# Replacements in a minibinder against a DUF3717 protein

The target was a DUF3717 domain-containing protein from Comamonadaceae.

Target sequence: MSQLHFAQLNAALSRCMAEHPPEGQEHRLHADANLMGGLWARMVVERLDTVDLVDVDVRVQQAIELWSPAT

Starting binder: MKKKKSKKEVEKEIRKAAREYEKLFDKGLPNAPPGKDKKMLLLVFSSHLGQAIFKILRDYGREDLRDYALEVLKEARKYMKRRIKEKEAEEALQ

A model of the two together, with the target as the first chain:
Amino acid sequence: MSQLHFAQLNAALSRCMAEHPPEGQEHRLHADANLMGGLWARMVVERLDTVDLVDVDVRVQQAIELWSPAT
Amino acid sequence: MKKKKSKKEVEKEIRKAAREYEKLFDKGLPNAPPGKDKKMLLLVFSSHLGQAIFKILRDYGREDLRDYALEVLKEARKYMKRRIKEKEAEEALQ
């Protein structure tokens, strides 16, 4: 898979945040949600539908795979 | 860097961070699809701002300013919530 689509990232992030909502007055996110959230926010701000996987931090890729809905 | 900073300098850095995140939030808000995506934008930006502010306190050895930092975060969230309501009202007129 050479491209990451926003929909994939959005689904994984949404699932992670549903399981682990932000906590405390600091609104701390689960570590995986924090990793995915950075890319998610960038894609929203820049109107990106896709990004090249080679440009995505491996830890972000791992979080997306872990939280992706079952196929 | 390990150097401690004055209360005023740290407060200024915290407010600068909040304004930068508010600008990015405003840039992203028109791009968010209707519904949950605007709420997600709020949650993500609030959390990342909180992390940035907390890092500022830690980096400059001013964790004594936690309550000030939390008030700035609260104000930024209030701003972002207001912007969401304004954007939703604009969309309703279309």

All structures and binding outcomes here were computed, not measured.

## Round 1: M40L

We began with M40L in the binder's second helix, where methionine lay against target L13, S14, M17 and W40. Put simply, the binder was predicted to stick about as tightly as before, so the starting design remained the current lead. Leucine kept all those neighbours but S14, and apparently suited this greasy patch equally well.

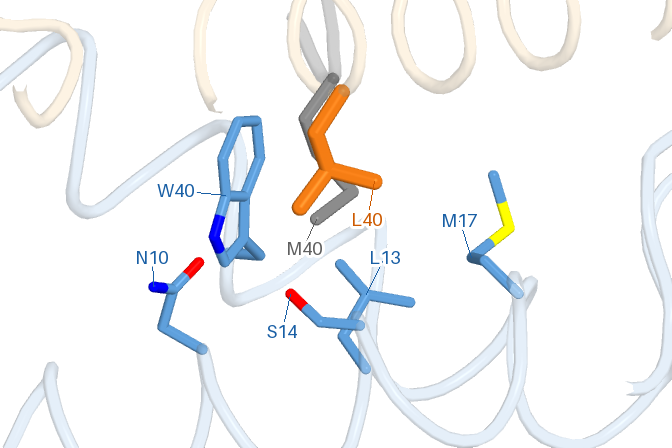
M40L with target L13, S14, M17 and W40, showing the old side chain in gray, the new in orange and target residues in blue. Dashes in these pictures mark polar contacts in a single prediction; the description keeps to bonds found in a majority of the models.

## Round 2: M40L/L41V/F45N/L73Y

Here M40L was joined by L41V, F45N and L73Y. Binder L41 had touched target W40 and V44, F45 had touched target A41, and L73 had met target E26 and H27. In our computational screen, the set was predicted to weaken binding greatly, and it was dropped. No reliable complex emerged. Lost hydrophobic cover was a plausible cause, though no single replacement could be blamed.

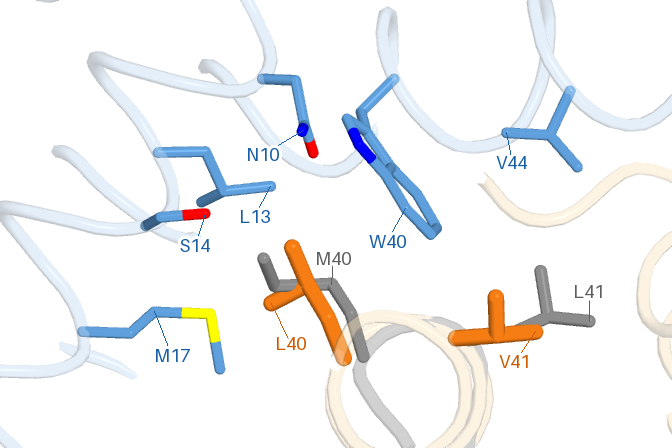
M40L and L41V with target L13, M17, W40 and V44.

## Round 3: L41F/V44W

Next came L41F/V44W. Binder L41 rested on target W40 and V44, and the binder's own V44 on target G37 and W40. Introducing the pair brought a steep decline in predicted binding, and neither was kept. Phenylalanine retained leucine's partners, while tryptophan left target W40 and spread across L29, G37, G38 and A41. Binder S47 also lost its hydrogen bond to target L29, so the extra bulk may have disturbed the helix's seating.

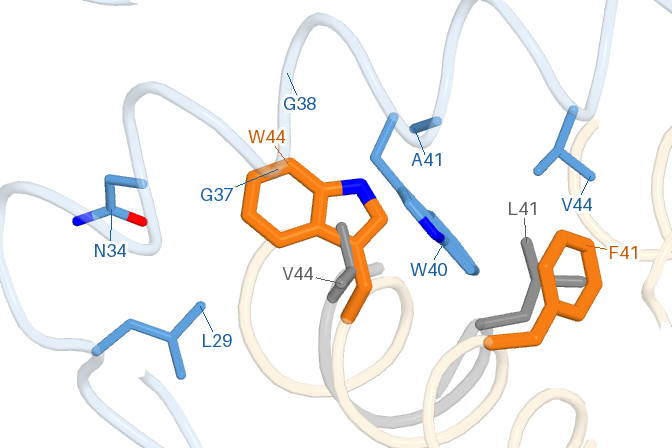
L41F/V44W with target L29, G37, G38, W40, A41 and V44.

## Round 4: N31V

N31V altered a first-helix asparagine that hydrogen-bonded to target R47 and the backbone of target V44 and V45. The mutant was expected to bind less avidly than the current lead, and was set aside. Valine still touched target V44 and R47, but its side chain cannot form hydrogen bonds, which probably explained the loss.

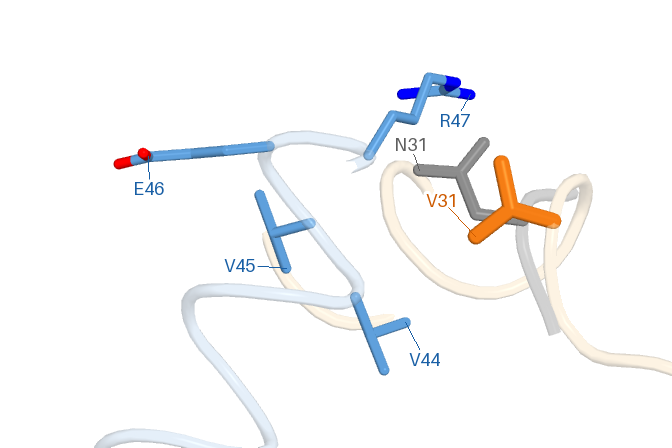
N31V with target V44, V45 and R47.

## Round 5: S47I

S47I changed a second-helix serine that hydrogen-bonded to the backbone of target loop residues H27 and L29. Put simply, it made the binder stick far less tightly in the prediction, and was discarded. The complex could not be modelled with confidence. A branched, nonpolar side chain likely fitted poorly against backbone groups needing a polar partner.

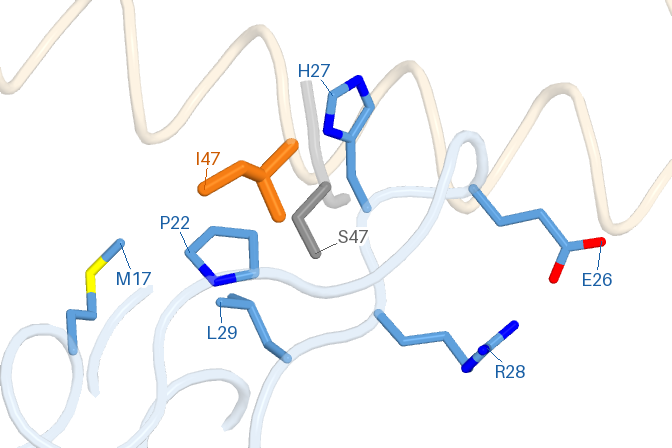
S47I with target H27, R28 and L29.

## Round 6: M40E/S47V

M40E/S47V changed both the methionine beside target M17 and W40 and that same loop-binding serine. Our screen predicted much weaker binding, so the current lead stood. Again there was no trustworthy binding arrangement. Either a charge on the greasy patch or the missing serine hydroxyl could have been responsible.

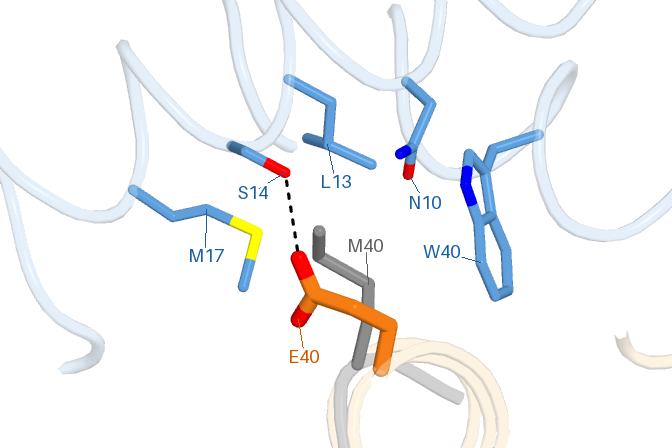
M40E with target L13, S14, M17 and W40.

## Round 7: D37Y

D37Y lay in a binder loop, where aspartate only grazed target N10 and W40. Introducing it produced no real shift in predicted binding, and aspartate stayed. Tyrosine leaned on target N10 and hydrogen-bonded to it, but contacts at this edge seemed to count for little.

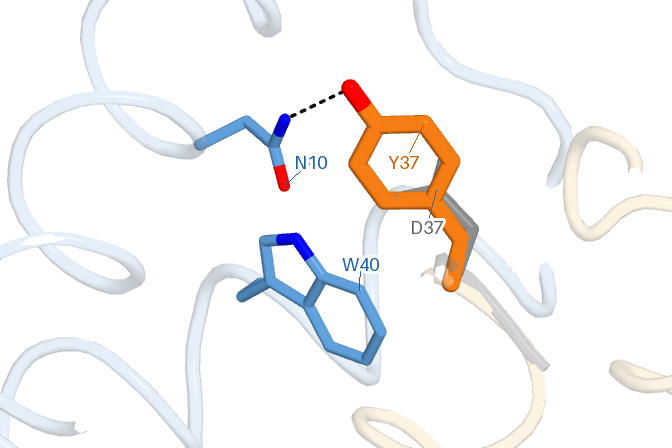
D37Y with target N10 and W40.

## Round 8: K36Q/H48Y

In K36Q/H48Y, the binder's loop lysine had no lasting target contact, while its second-helix histidine hydrogen-bonded to target N34 and touched G37. The mutant was expected to bind more avidly, and became the current lead.

Tyrosine covered target N34, G37 and G38, hydrogen-bonding to the backbone of N34 and G38. Glycines leave a helix face open, which could suit a broad ring. Glutamine found no steady partner, while binder D37 and R66 gained hydrogen bonds to target N10 and Q25, respectively. The two replacements' contributions were not separated.

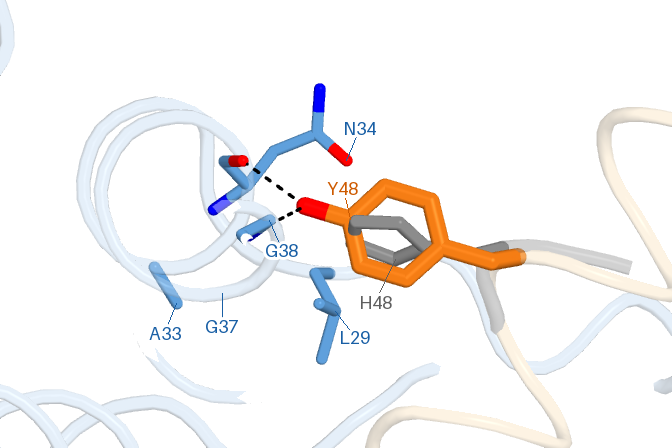
H48Y with target N34, G37 and G38.

## Round 9: M40L

M40L returned on this new background, with methionine still against target L13, S14, M17 and W40. Put simply, the modelled binder stuck about as tightly as before, and methionine remained. Leucine reached the same partners, again suggesting that either hydrophobic side chain would serve.

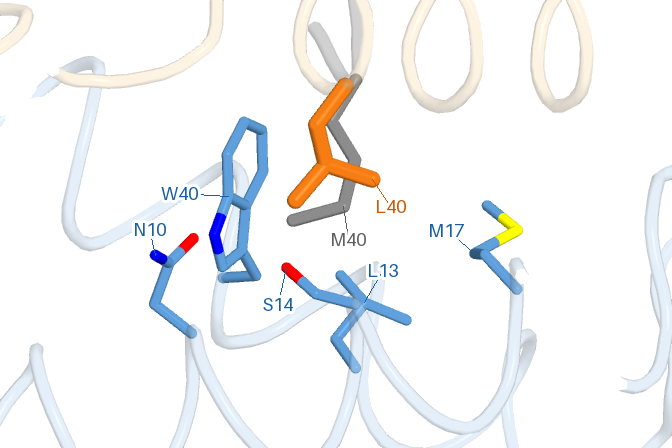
M40L with target L13, S14, M17 and W40.

## Round 10: L43D

L43D changed a second-helix leucine that contacted target M17 and P22. In our screen it was predicted to strengthen binding, and it joined the current lead. Aspartate kept the same neighbours. Binder P33 gained contact with target F6, while hydrogen bonds to target R47 and Q25 disappeared. These contacts did not explain the gain.

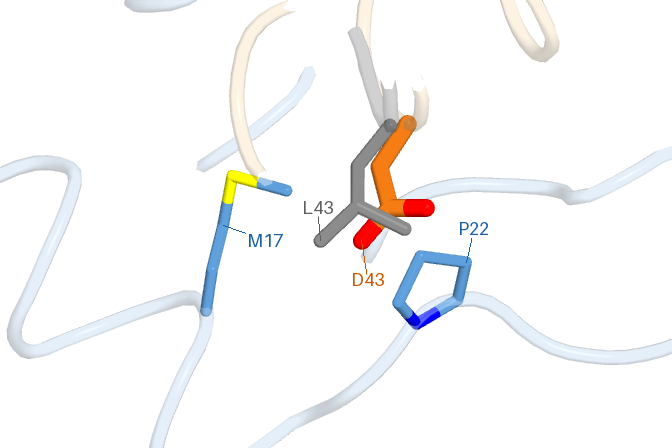
L43D with target M17 and P22.

## Round 11: L24V/S47D/Y48H/F54P

This round combined L24V, S47D, Y48H and F54P. Binder L24 brushed target V45, S47 bonded to the target H27 backbone, Y48 covered target N34, G37 and G38, and F54 lay on target E26. Introducing them gave essentially no shift in predicted binding, and none was retained.

Aspartate formed a salt bridge with target R28 and hydrogen bonds to N34 and the L29 backbone, while valine settled against target V45. However, histidine gave up the glycine contacts and proline hardly reached target E26. Gains and losses may have cancelled.

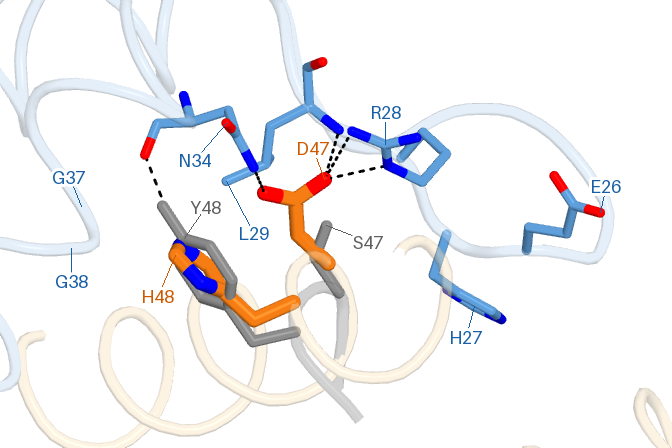
S47D and Y48H with target R28, L29, N34, G37 and G38.

## Round 12: L24I

L24I revisited the first-helix leucine that skimmed target V45. The mutant was expected to bind much as the current lead did, and was not adopted. Isoleucine made firmer contact with target V45, but binder F45 lost target A41, perhaps an even trade.

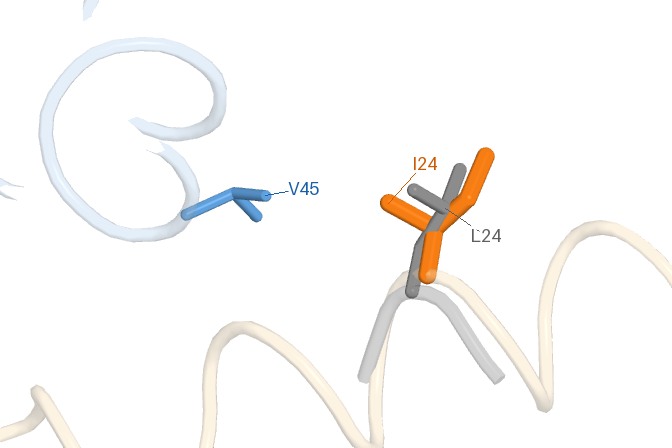
L24I with target V45.

## Round 13: P30D/M40L/Y48F/K55R

Next were P30D, M40L, Y48F and K55R. Binder P30 and K55 had no persistent target partners, M40 occupied the greasy patch, and Y48 lay over the target glycines with its backbone hydrogen bonds. Put simply, the set made the binder stick more tightly in the prediction, and all were carried forward.

Phenylalanine covered target G37 and G38 without hydrogen bonds, suggesting that the hydroxyl was dispensable. Leucine touched target L13, M17 and W40, and binder F45 gained target V45. D30 and R55 made no steady contacts. M40L alone had been neutral, and the source of the gain remained unresolved.

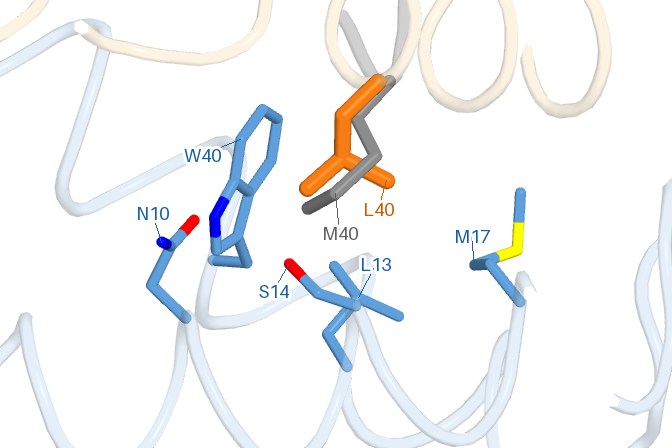
M40L with target L13, M17 and W40.

## Round 14: G28F/A32L/F48H/F54K

In G28F/A32L/F48H/F54K, binder G28 and A32 had only glancing contact around target V44, F48 covered the target glycines, and F54 met target E26. Our screen predicted sharply weaker binding, and the set was rejected.

F28 and L32 added contacts along the target helix from W40 to V45, but binder V44 lost target G37 and binder F45 lost target A41. H48 scarcely reached target N34, and K54 sat near the similarly positive target R28. Crowding, lost ring contact and repulsion could all have contributed.

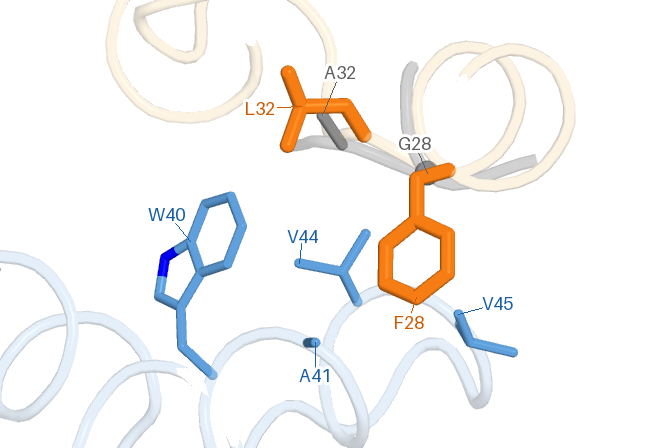
G28F and A32L with target W40, A41, V44 and V45.

## Round 15: G28M

G28M changed only that first-helix glycine, which lightly touched target V44 and V45. Introducing it brought a decline in predicted binding, so glycine stayed. Methionine reached target W40, A41, V44 and V45, yet binder V44 and F45 lost contacts, much as in the G28F set. Bulk here probably displaced the second helix from its partners.

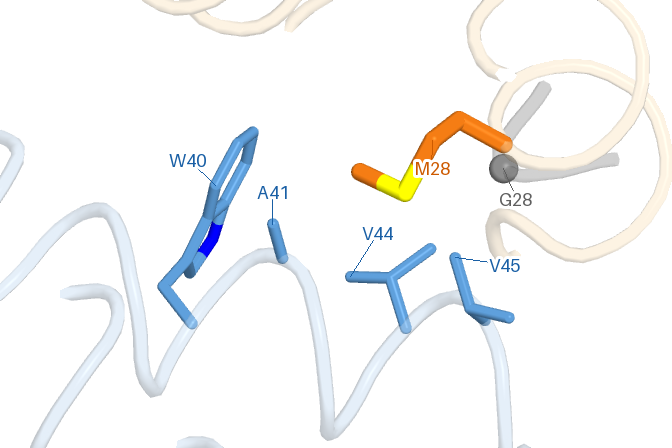
G28M with target W40, A41, V44 and V45.

## Round 16: F54L

F54L changed the second-helix ring resting on target E26. The mutant was expected to bind about as avidly as the current lead, which was left unchanged. Leucine kept that contact and binder L70 also reached target E26, so an aromatic ring seemed unnecessary.

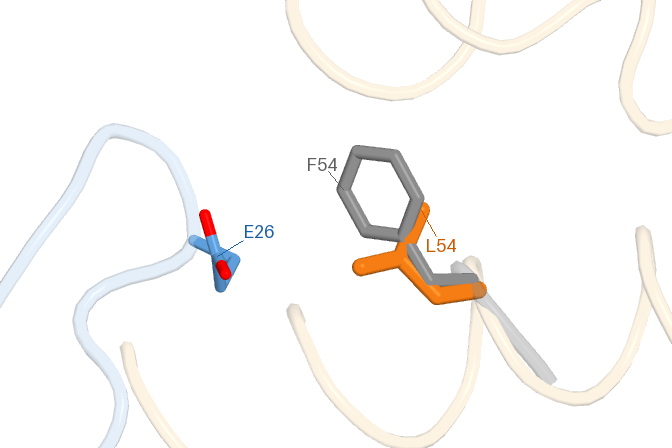
F54L with target E26.

## Round 17: N31D/L70M/L73V/R77M

N31D came with the third-helix replacements L70M, L73V and R77M. Binder N31 bonded to the target V45 backbone, L70 and L73 touched target Q25 and E26 respectively, and R77 hydrogen-bonded to target H27. Put simply, the modelled binder stuck far less tightly, and nothing was kept.

D31 gained a salt bridge with target R47 but lost the backbone bond, having no side-chain donor. M70 kept target Q25, V73 lost target E26, and M77 touched target H27 without bonding. Those losses together may have outweighed the new charge pair.

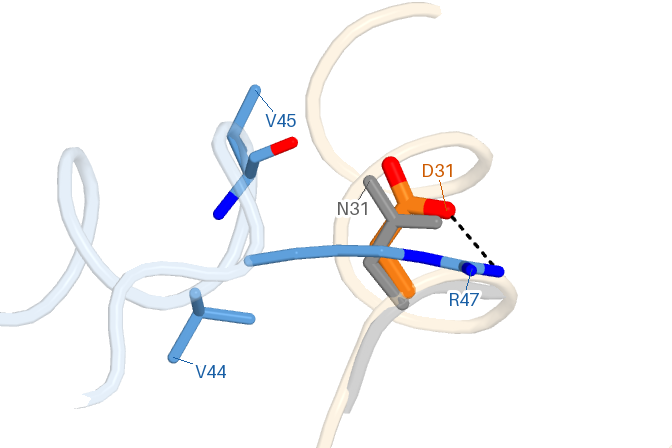
N31D with target V44, V45 and R47.

## The resulting design

The best design came from round 13 and differed from the start by P30D/K36Q/M40L/L43D/H48F/K55R. It was predicted to bind far better than the starting binder, with a confidently modelled interface.

Final binder: MKKKKSKKEVEKEIRKAAREYEKLFDKGLDNAPPGQDKKLLLDVFSSFLGQAIFRILRDYGREDLRDYALEVLKEARKYMKRRIKEKEAEEALQ

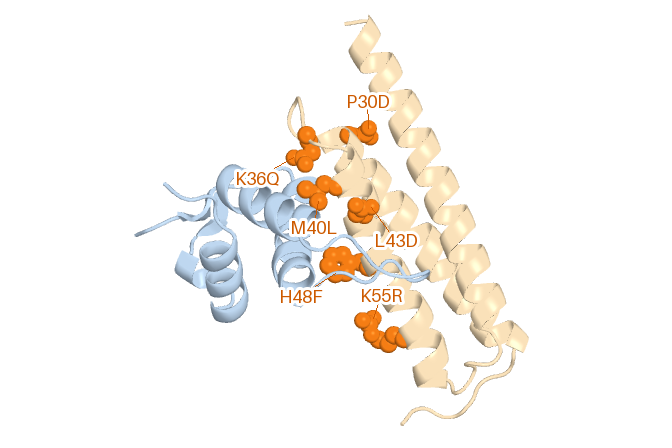
The whole final complex, with the target in pale blue, the binder in pale orange and side chains that differ from the start as orange spheres.

## What this target wanted

The predictions favored a hydrophobic second helix against the target's helices. That meant leucine or methionine at binder position 40 for target L13, M17 and W40, with L41, V44 and F45 alongside, and phenylalanine or tyrosine at 48 over target G37 and G38. Position 43 preferred aspartate to leucine, for unclear reasons.

Around that core, they favored polar partners: binder N31 donating to the target V45 backbone, and S47 bonding to the target H27 backbone, with aspartate at 47 tolerated in one combination. Binder Q51 with target N34, R66 with target E26, and R77 with target H27 also persisted, though none was tested alone. Binder positions 24, 37 and 54 had some latitude.

The predictions argued against bulk at binder 28, joint enlargement of 41 and 44, and branched nonpolar side chains at 31 or 47. Extra contacts often brought no predicted benefit when existing ones were lost.